Interviewer: The target is an Mth938-like domain-containing protein from Hyphomicrobiales, possibly just one domain of it. Its sequence is: MSHRGSILALPSGIRAITLDNITDIDAALIDLALAEPAGLDILIIGSGAQLTPISLTHKNKLKAAGVGCETMATGAAVRTYNLLTDEGRRAGALLIAVA

The binder is a nanobody, numbered sequentially along the chain rather than by an antibody scheme. It starts as: DVQLVESGGGLVQPGGSLRLSCAYSGSIRILIGMDWYRQAPGKERELVAGIRIGGANYADSTNYADSVKGRFTISRDSAKNTVYLQMNSLKPEDTAVYYCNALAITAEGAGHYWGQGTQVTVSS

Co-folded model of the target and the binder:
């Protein structure tokens, strides 16, 4: 998968998002991912050029909903999302663009 | 660094049984699945059995090559970080090097990892 801005990829579709930084993730974006009609097993977070963790609040919200969460640099996140999708997993990806 | 170590191979007579183990260790955040492959001399490596780890709310799934269904069983023990292949009613055509292959997520992303293999020889 190749892209030029930040994206949220979900089983229901891929959409552009206007985030420059992982710290700009808000509850509404997490709620959108959790509203997936078929459910979501795991959300892969690509935090940009370097690993930057998401807030504990967001991580706990995903965990409470039974959704796994793994954060990594965006390049690794793209490859991980593609592999999980090829394996038939209900995977999502929140990918912060790299400059 | 992900490490897979196979064990349990050996020489056995036709009709016998062996239990292979694949112990996994290292920087695994999530184990997605484990496959057993085998490669006989002069043949291509072939999938024997696979297990995919279920999520919090659903069971694991397993699959088998037609040639081993009913004789081989794949299972796991997450407390021991080990996946097993129980091989019963062994036949000479089961002779091969058996490899485990893990699909796992690490800090570097998802990847496939191979063990070094263990020899199984079925001969009178």
């Amino acid at each position: 998968m190749s892209h030029r801005g930040s994206i949220l990829a979900l089983p229901s579709g891929i959409r552009a998002i206007t985030l420059d930084n992982i710290t700009d993730i808000d509850a509404a974006l997490i709620d959108l991912a959790l509203a997936e009609p078929a459910g979501l097993d795991i959300l892969i977070i690509g935090s940009g050029a370097q690993l930057t963790p998401i807030s504990l609040t967001h991580k706990n919200k995903l965990k409470a909903a039974g959704v796994g969460c793994e954060t990594m640099a965006t390049g690794a996140a793209v490859r991980t999302y593609n592999l999980l999708t090829d394996e038939g997993r209900r995977a999502g990806a929140l990918l912060i663009a790299v400059a | 660094d992900v490490q897979l170590v196979e064990s349990g191979g050996g020489l056995v007579q036709p009709g016998g049984s062996l239990r292979l183990s694949c112990a996994y260790s290292g920087s695994i955040r999530i184990l997605i699945g484990m496959d057993w492959y085998r490669q006989a001399p002069g043949k291509e490596r072939e999938l024997v059995a696979g297990i995919r780890i279920g999520g919090a709310n659903y069971a694991d799934s397993t699959n088998y090559a037609d040639s081993v269904k009913g004789r081989f069983t794949i299972s796991r023990d997450s407390a021991k970080n080990t996946v097993y292949l129980q091989m019963n009613s062994l036949k000479p055509e089961d002779t091969a090097v058996y490899y485990c292959n893990a699909l796992a997520i690490t800090a570097e992303g998802a990847g496939h990892y191979w063990g070094q293999g263990t020899q199984v020889t079925v001969s009178s």

What is the site like?

Designer: On the target, strands carry Ile42, Glu70 and Met72, a helix presents Thr80, Leu83, Leu84 and Glu87, and loops add Asp41 and Arg89. All structures and outcomes here are computed, and none is confirmed by experiment. Each variant is compared with the template, meaning the best design so far.

Interviewer: Is binding diminished in the I30R, I32L, I53V variant?

Designer: No, it is predicted to be enhanced, and this becomes the template. In CDR1, Ile30 only rests against the target's Glu70, whereas Arg30 forms a salt bridge with it and reaches Ile42, although the binder's Arg29 loses its own bridge. Leu32 keeps contact with the target's Leu84 and adds packing against Arg89. CDR2's Val53 preserves a backbone hydrogen bond to Arg89. The credit can't be divided.

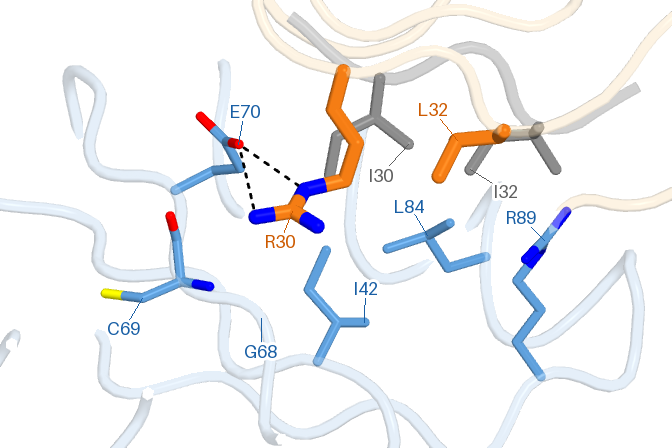
I30R and I32L near Ile42, Glu70, Leu84 and Arg89, with old side chains gray, new ones orange and target residues blue. These views use one predicted model apiece and draw its polar contacts as dashes; a bond that most other predictions lack is treated as absent in the text.

Interviewer: Could I105F with E108Y boost binding?

Designer: No, the prediction is a large reduction. In the template's CDR3, Ile105 leans on the target's Glu70, while Glu108 grazes Ala76 and Arg79. The variant has no reliable pose, so crowding by the rings is only a guess.

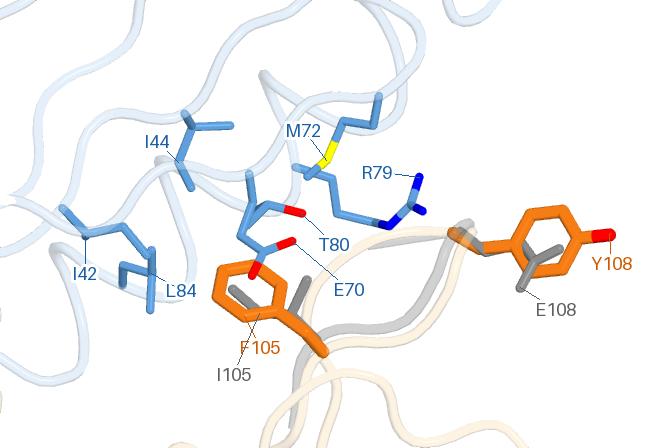
I105F and E108Y near the target's Glu70, Met72, Arg79 and Thr80.

Interviewer: Identify the impact of R30V, L32I and I105M.

Designer: Predicted binding strength decreases. Met105 extends beyond Glu70 to the target's Ile44, Met72 and Thr80. But Val30 gives up the salt bridge and Ile42, and Ile32 stops packing against Arg89. Those CDR1 losses may outweigh the methionine's reach.

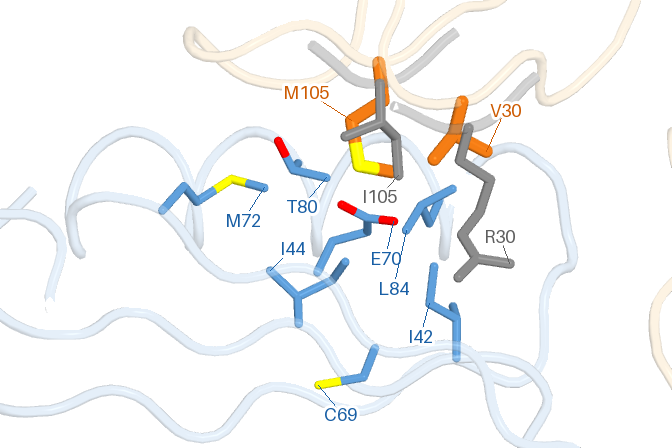
I105M and R30V near the target's Ile42, Ile44, Glu70 and Met72.

Interviewer: What would you expect from L103F, I105L and A110S?

Designer: Binding is expected to be much weaker. In the template's CDR3, Leu103 lies against the target's Leu83 and Glu87, Ile105 meets Glu70, and Ala110 nestles by Thr80 and Leu83. No dependable pose emerges for the variant, so I can't single out a cause.

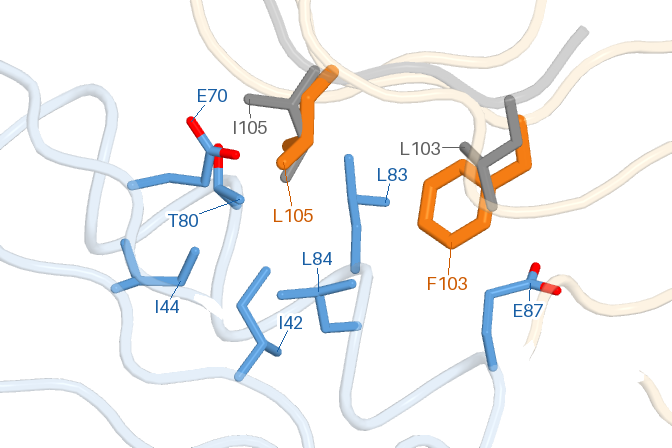
I105L and L103F near the target's Glu70, Leu83 and Glu87.

Interviewer: Would R29I with G33I count as affinity-maturing?

Designer: No, modelled affinity erodes sharply, and the pose is uncertain. In CDR1, Arg29 hydrogen-bonds to the backbone of the target's Thr71, which an isoleucine side chain cannot do. Gly33 sits at the edge of Arg89, where bulk may not fit.

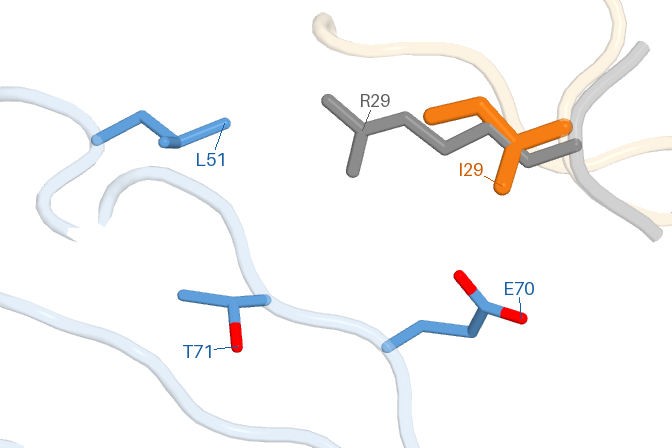
R29I near the target's Leu51, Glu70 and Thr71.

Interviewer: Would the nanobody bind better or worse after G55I and Y58G?

Designer: Better, by prediction, and both mutations join the template. In CDR2, Gly55 has no lasting contact, but Ile55 settles against the target's Asp41, Ile42 and Arg89. Gly58 gives up the tyrosine's contact with Asp41. I infer that covering hydrophobic Ile42 and the carbon stems of its charged neighbours more than compensates.

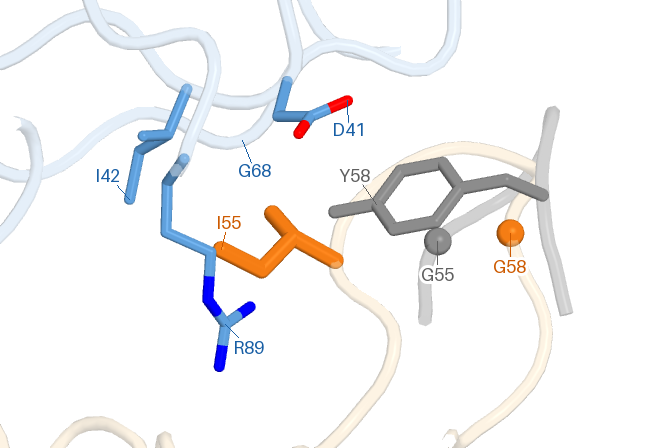
G55I and Y58G near the target's Asp41, Ile42 and Arg89.

Interviewer: Is binding diminished in the V53K, G109I variant?

Designer: Yes, greatly, in the prediction. Lys53 keeps the backbone bond to the target's Arg89, though it brings positive charge near it. In CDR3, Ile109 only skims the helix, much as glycine does. Meanwhile the binder's Ala110 loses Leu83 and its Arg30 loses Ile42, suggesting the loops shift.

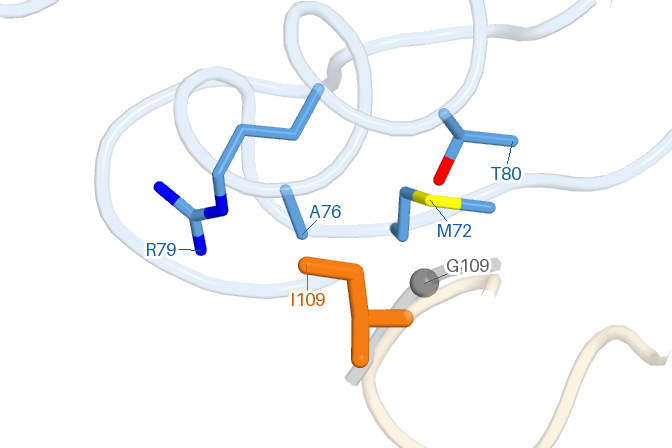
G109I near the target's Ala76, Arg79 and Thr80.

Interviewer: Could R30K with L32Q boost binding?

Designer: No, the pair is predicted to reduce binding a great deal. Lys30 retains the salt bridge to the target's Glu70. Gln32 still meets Leu84 and hydrogen-bonds to Arg89, but the template's backbone bond there is gone, and the binder's Ile55 loses Ile42. A polar amide may suit Leu84 poorly.

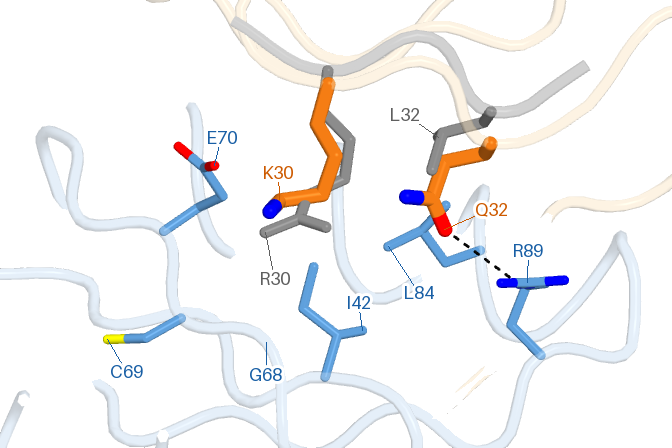
R30K and L32Q near the target's Ile42, Glu70, Leu84 and Arg89.

Interviewer: Identify the impact of L32Y and L103F.

Designer: Computed binding strength drops steeply. Both rings keep the leucines' contacts, with Tyr32 adding packing against the target's Arg89 and Phe103 adding Leu84. Yet the binder's Ile55 again parts from Ile42. Perhaps the extra bulk props the interface open.

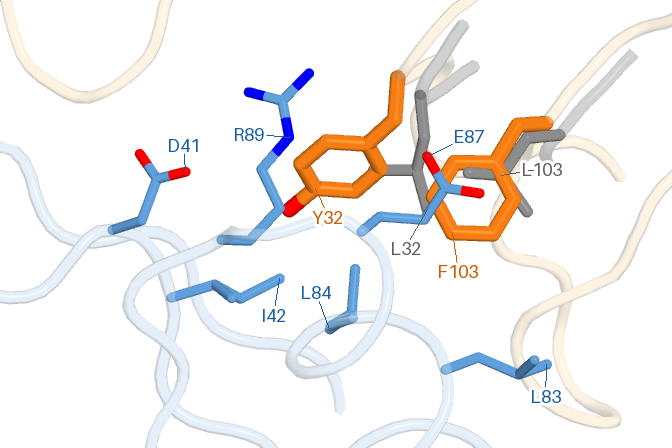
L32Y and L103F near the target's Leu83, Leu84, Glu87 and Arg89.

Interviewer: What would you expect V53L and G109Y to do?

Designer: They are predicted to weaken binding severely. Leu53 preserves the backbone bond to the target's Arg89, and Tyr109 presses on Ala76, which glycine only brushes. But the binder's Ala110 comes away from Leu83, hinting that this stretch of CDR3 needs glycine's small size or flexibility.

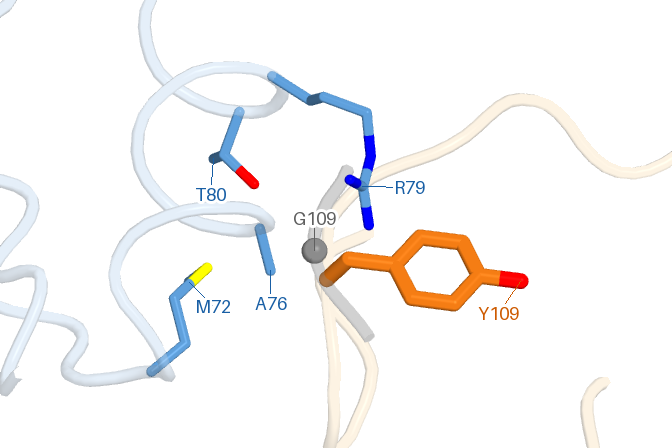
G109Y near the target's Met72, Ala76, Arg79 and Thr80.

Interviewer: Would I55V with I105T mature affinity?

Designer: No, predicted affinity erodes badly. The shorter Val55 keeps the target's Asp41 but loses Ile42 and Arg89, and Thr105 scarcely reaches Glu70. The binder's Arg30 and Leu32 also lose Ile42 and Leu84, respectively. Trimming these side chains seems to loosen the hydrophobic packing.

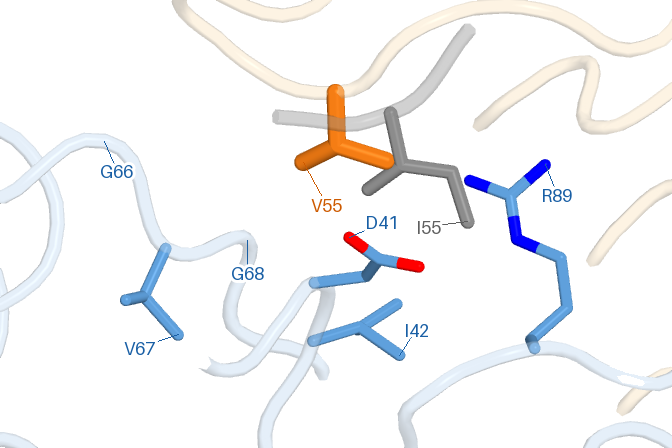
I55V near the target's Asp41, Ile42 and Arg89.

Interviewer: Better or worse after G54S and H112Y?

Designer: Better, according to the prediction, so both enter the template. In CDR3, His112 hardly meets the target's Leu83 and Glu87, whereas Tyr112 lies against the former and hydrogen-bonds to the latter. A ring with a hydroxyl suits that mixed surface. The binder's Arg29 also regains its salt bridge with Glu70. Ser54, like the glycine, makes no stable contact, so tyrosine is the likelier contributor, though it isn't tested alone.

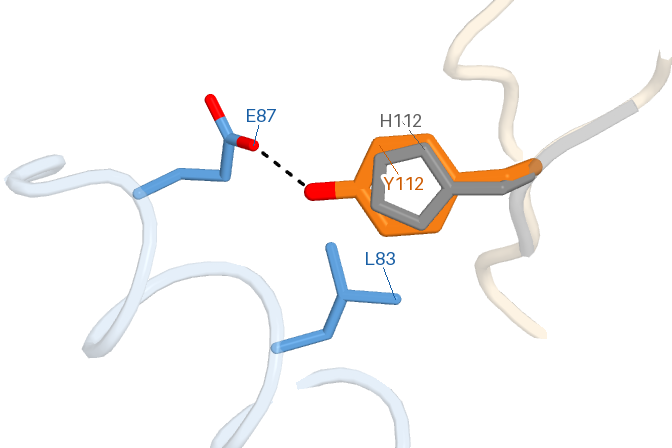
H112Y near the target's Leu83 and Glu87.

Interviewer: Is binding diminished in the R30K, A107S, G109D variant?

Designer: Yes, the modelled loss is large. Lys30 still pairs with the target's Glu70, Ser107 loses a faint touch on Met72, and Asp109 gains a salt bridge to Arg79. However, the binder's Ala110 loses both Leu83 and its backbone bond to Thr80. Every variant replacing Gly109 separates Ala110 from Leu83, which may be the shared cost.

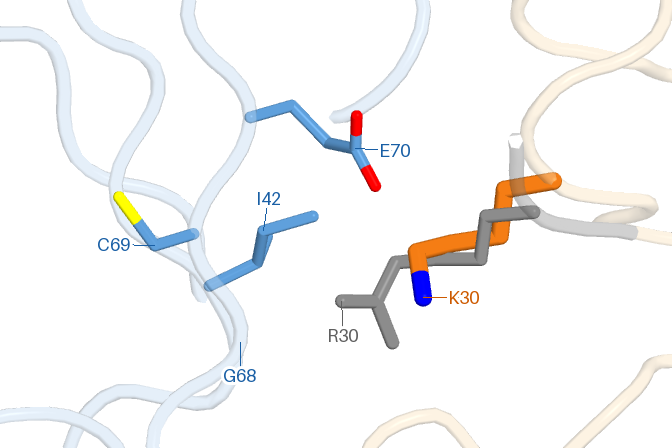
R30K near the target's Ile42 and Glu70.

Interviewer: Could L103D, G111L and Y112R boost binding?

Designer: No, they are expected to reduce it. Asp103 stays against the target's Leu83 but puts negative charge beside Glu87, and the binder's Arg52 loses its salt bridge to that glutamate. Arg112 forfeits the tyrosine's contacts, and Leu111 loses glycine's slight touch on Leu83. Repulsion and lost packing are both plausible causes.

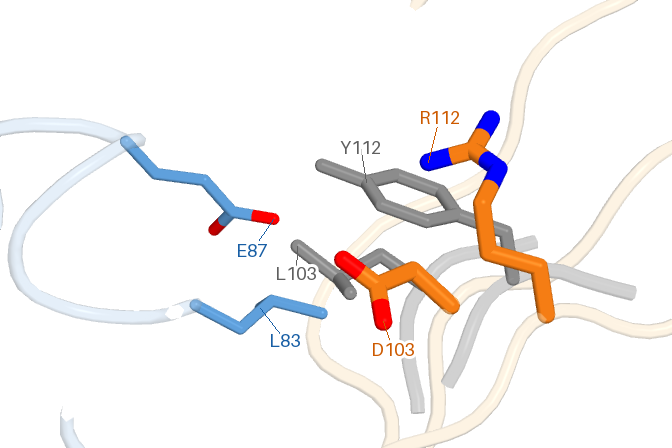
L103D and Y112R near the target's Leu83 and Glu87.

Interviewer: Identify the impact of A110P with G111L.

Designer: Predicted binding strength decreases. Pro110 keeps the target's Thr80 and Leu83 and adds Arg79, but the backbone bond to Thr80 disappears, consistent with proline lacking an amide hydrogen. Leu111 finds no partner, and the binder's Tyr112 loses its bond to Glu87. Those lost bonds may explain it.

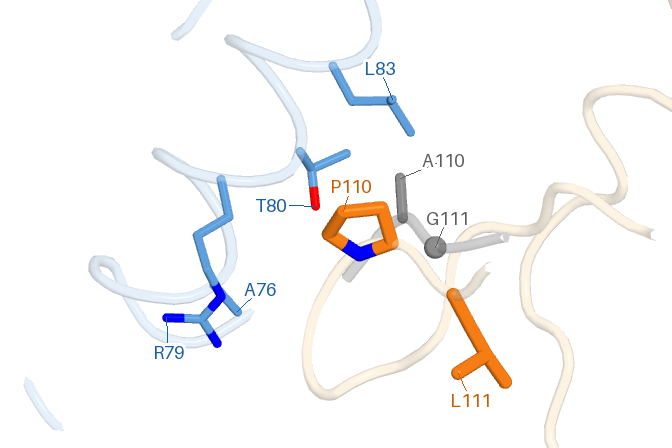
A110P and G111L near the target's Arg79, Thr80 and Leu83.

Interviewer: What would you expect from R30I and I55G?

Designer: The prediction is far weaker binding. Both restore starting residues. Ile30 touches the target's Glu70 without a salt bridge, Gly55 merely grazes Asp41, and neither reaches Ile42. This supports the joint value of Arg30 and Ile55 without separating them.

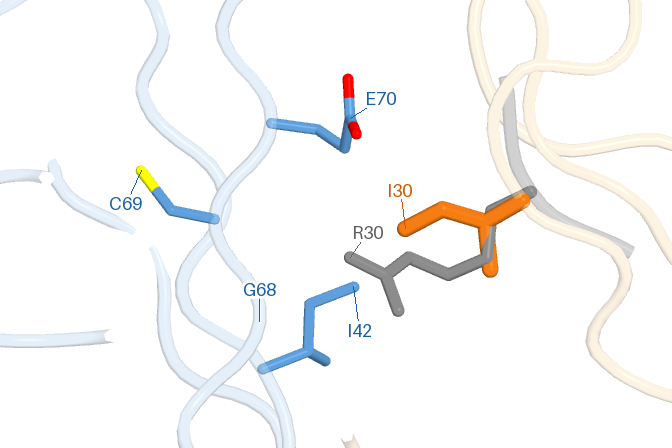
R30I near the target's Ile42 and Glu70.

Interviewer: Would R30G, I55L and I105T be affinity-maturing?

Designer: No, computed affinity falls a long way. Leu55 keeps isoleucine's contacts and adds a backbone bond with the target's Gly68. But Gly30 abandons Ile42 and Glu70, and Thr105 only just reaches Glu70. Those losses could mask an acceptable leucine.

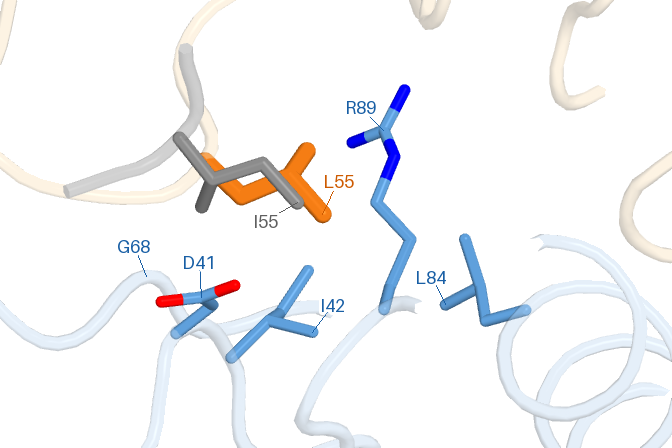
I55L near the target's Asp41, Ile42, Gly68 and Arg89.

Interviewer: Which design comes out best overall?

Designer: The template carrying I30R, I32L, I53V, G54S, G55I, Y58G and H112Y. It is predicted to bind far better than the start, with a confidently modelled interface. Its sequence is: DVQLVESGGGLVQPGGSLRLSCAYSGSIRRLLGMDWYRQAPGKERELVAGIRVSIANGADSTNYADSVKGRFTISRDSAKNTVYLQMNSLKPEDTAVYYCNALAITAEGAGYYWGQGTQVTVSS

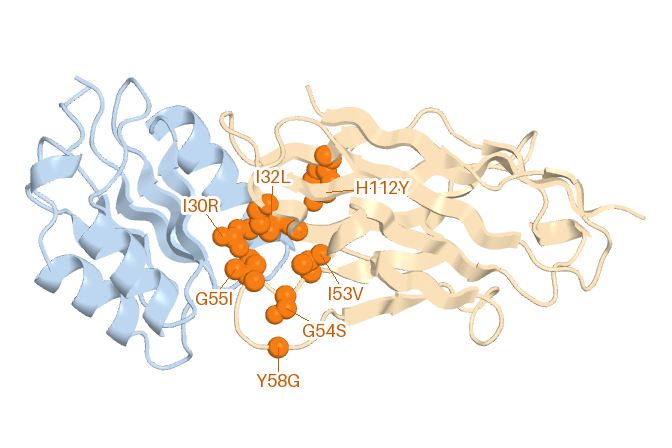
The final complex, with the target pale blue, the binder pale orange and side chains that differ from the start as orange spheres.

Interviewer: So what does this target want from a binder?

Designer: The predictions favor arginines at binder positions 29 and 30 to pair with the target's Glu70, and at 52 to pair with Glu87. They favor mid-sized aliphatic side chains nearby: Ile55 against Ile42, Leu32 against Leu84, Leu103 against Leu83, and Ile105 beside Glu70. Tyr112 suits Leu83 and Glu87 together. Backbone hydrogen bonds complete the interface, from Leu32 and Val53 to Arg89 and from Ala110 to Thr80.

They disfavor replacing the binder's Gly109, putting rings at 32, 103 or 105, acid at 103 or proline at 110, and shortening 30 or 55. These mutations all come in combinations, so each warning is an inference. Throughout, a new contact tends not to pay when established ones are lost.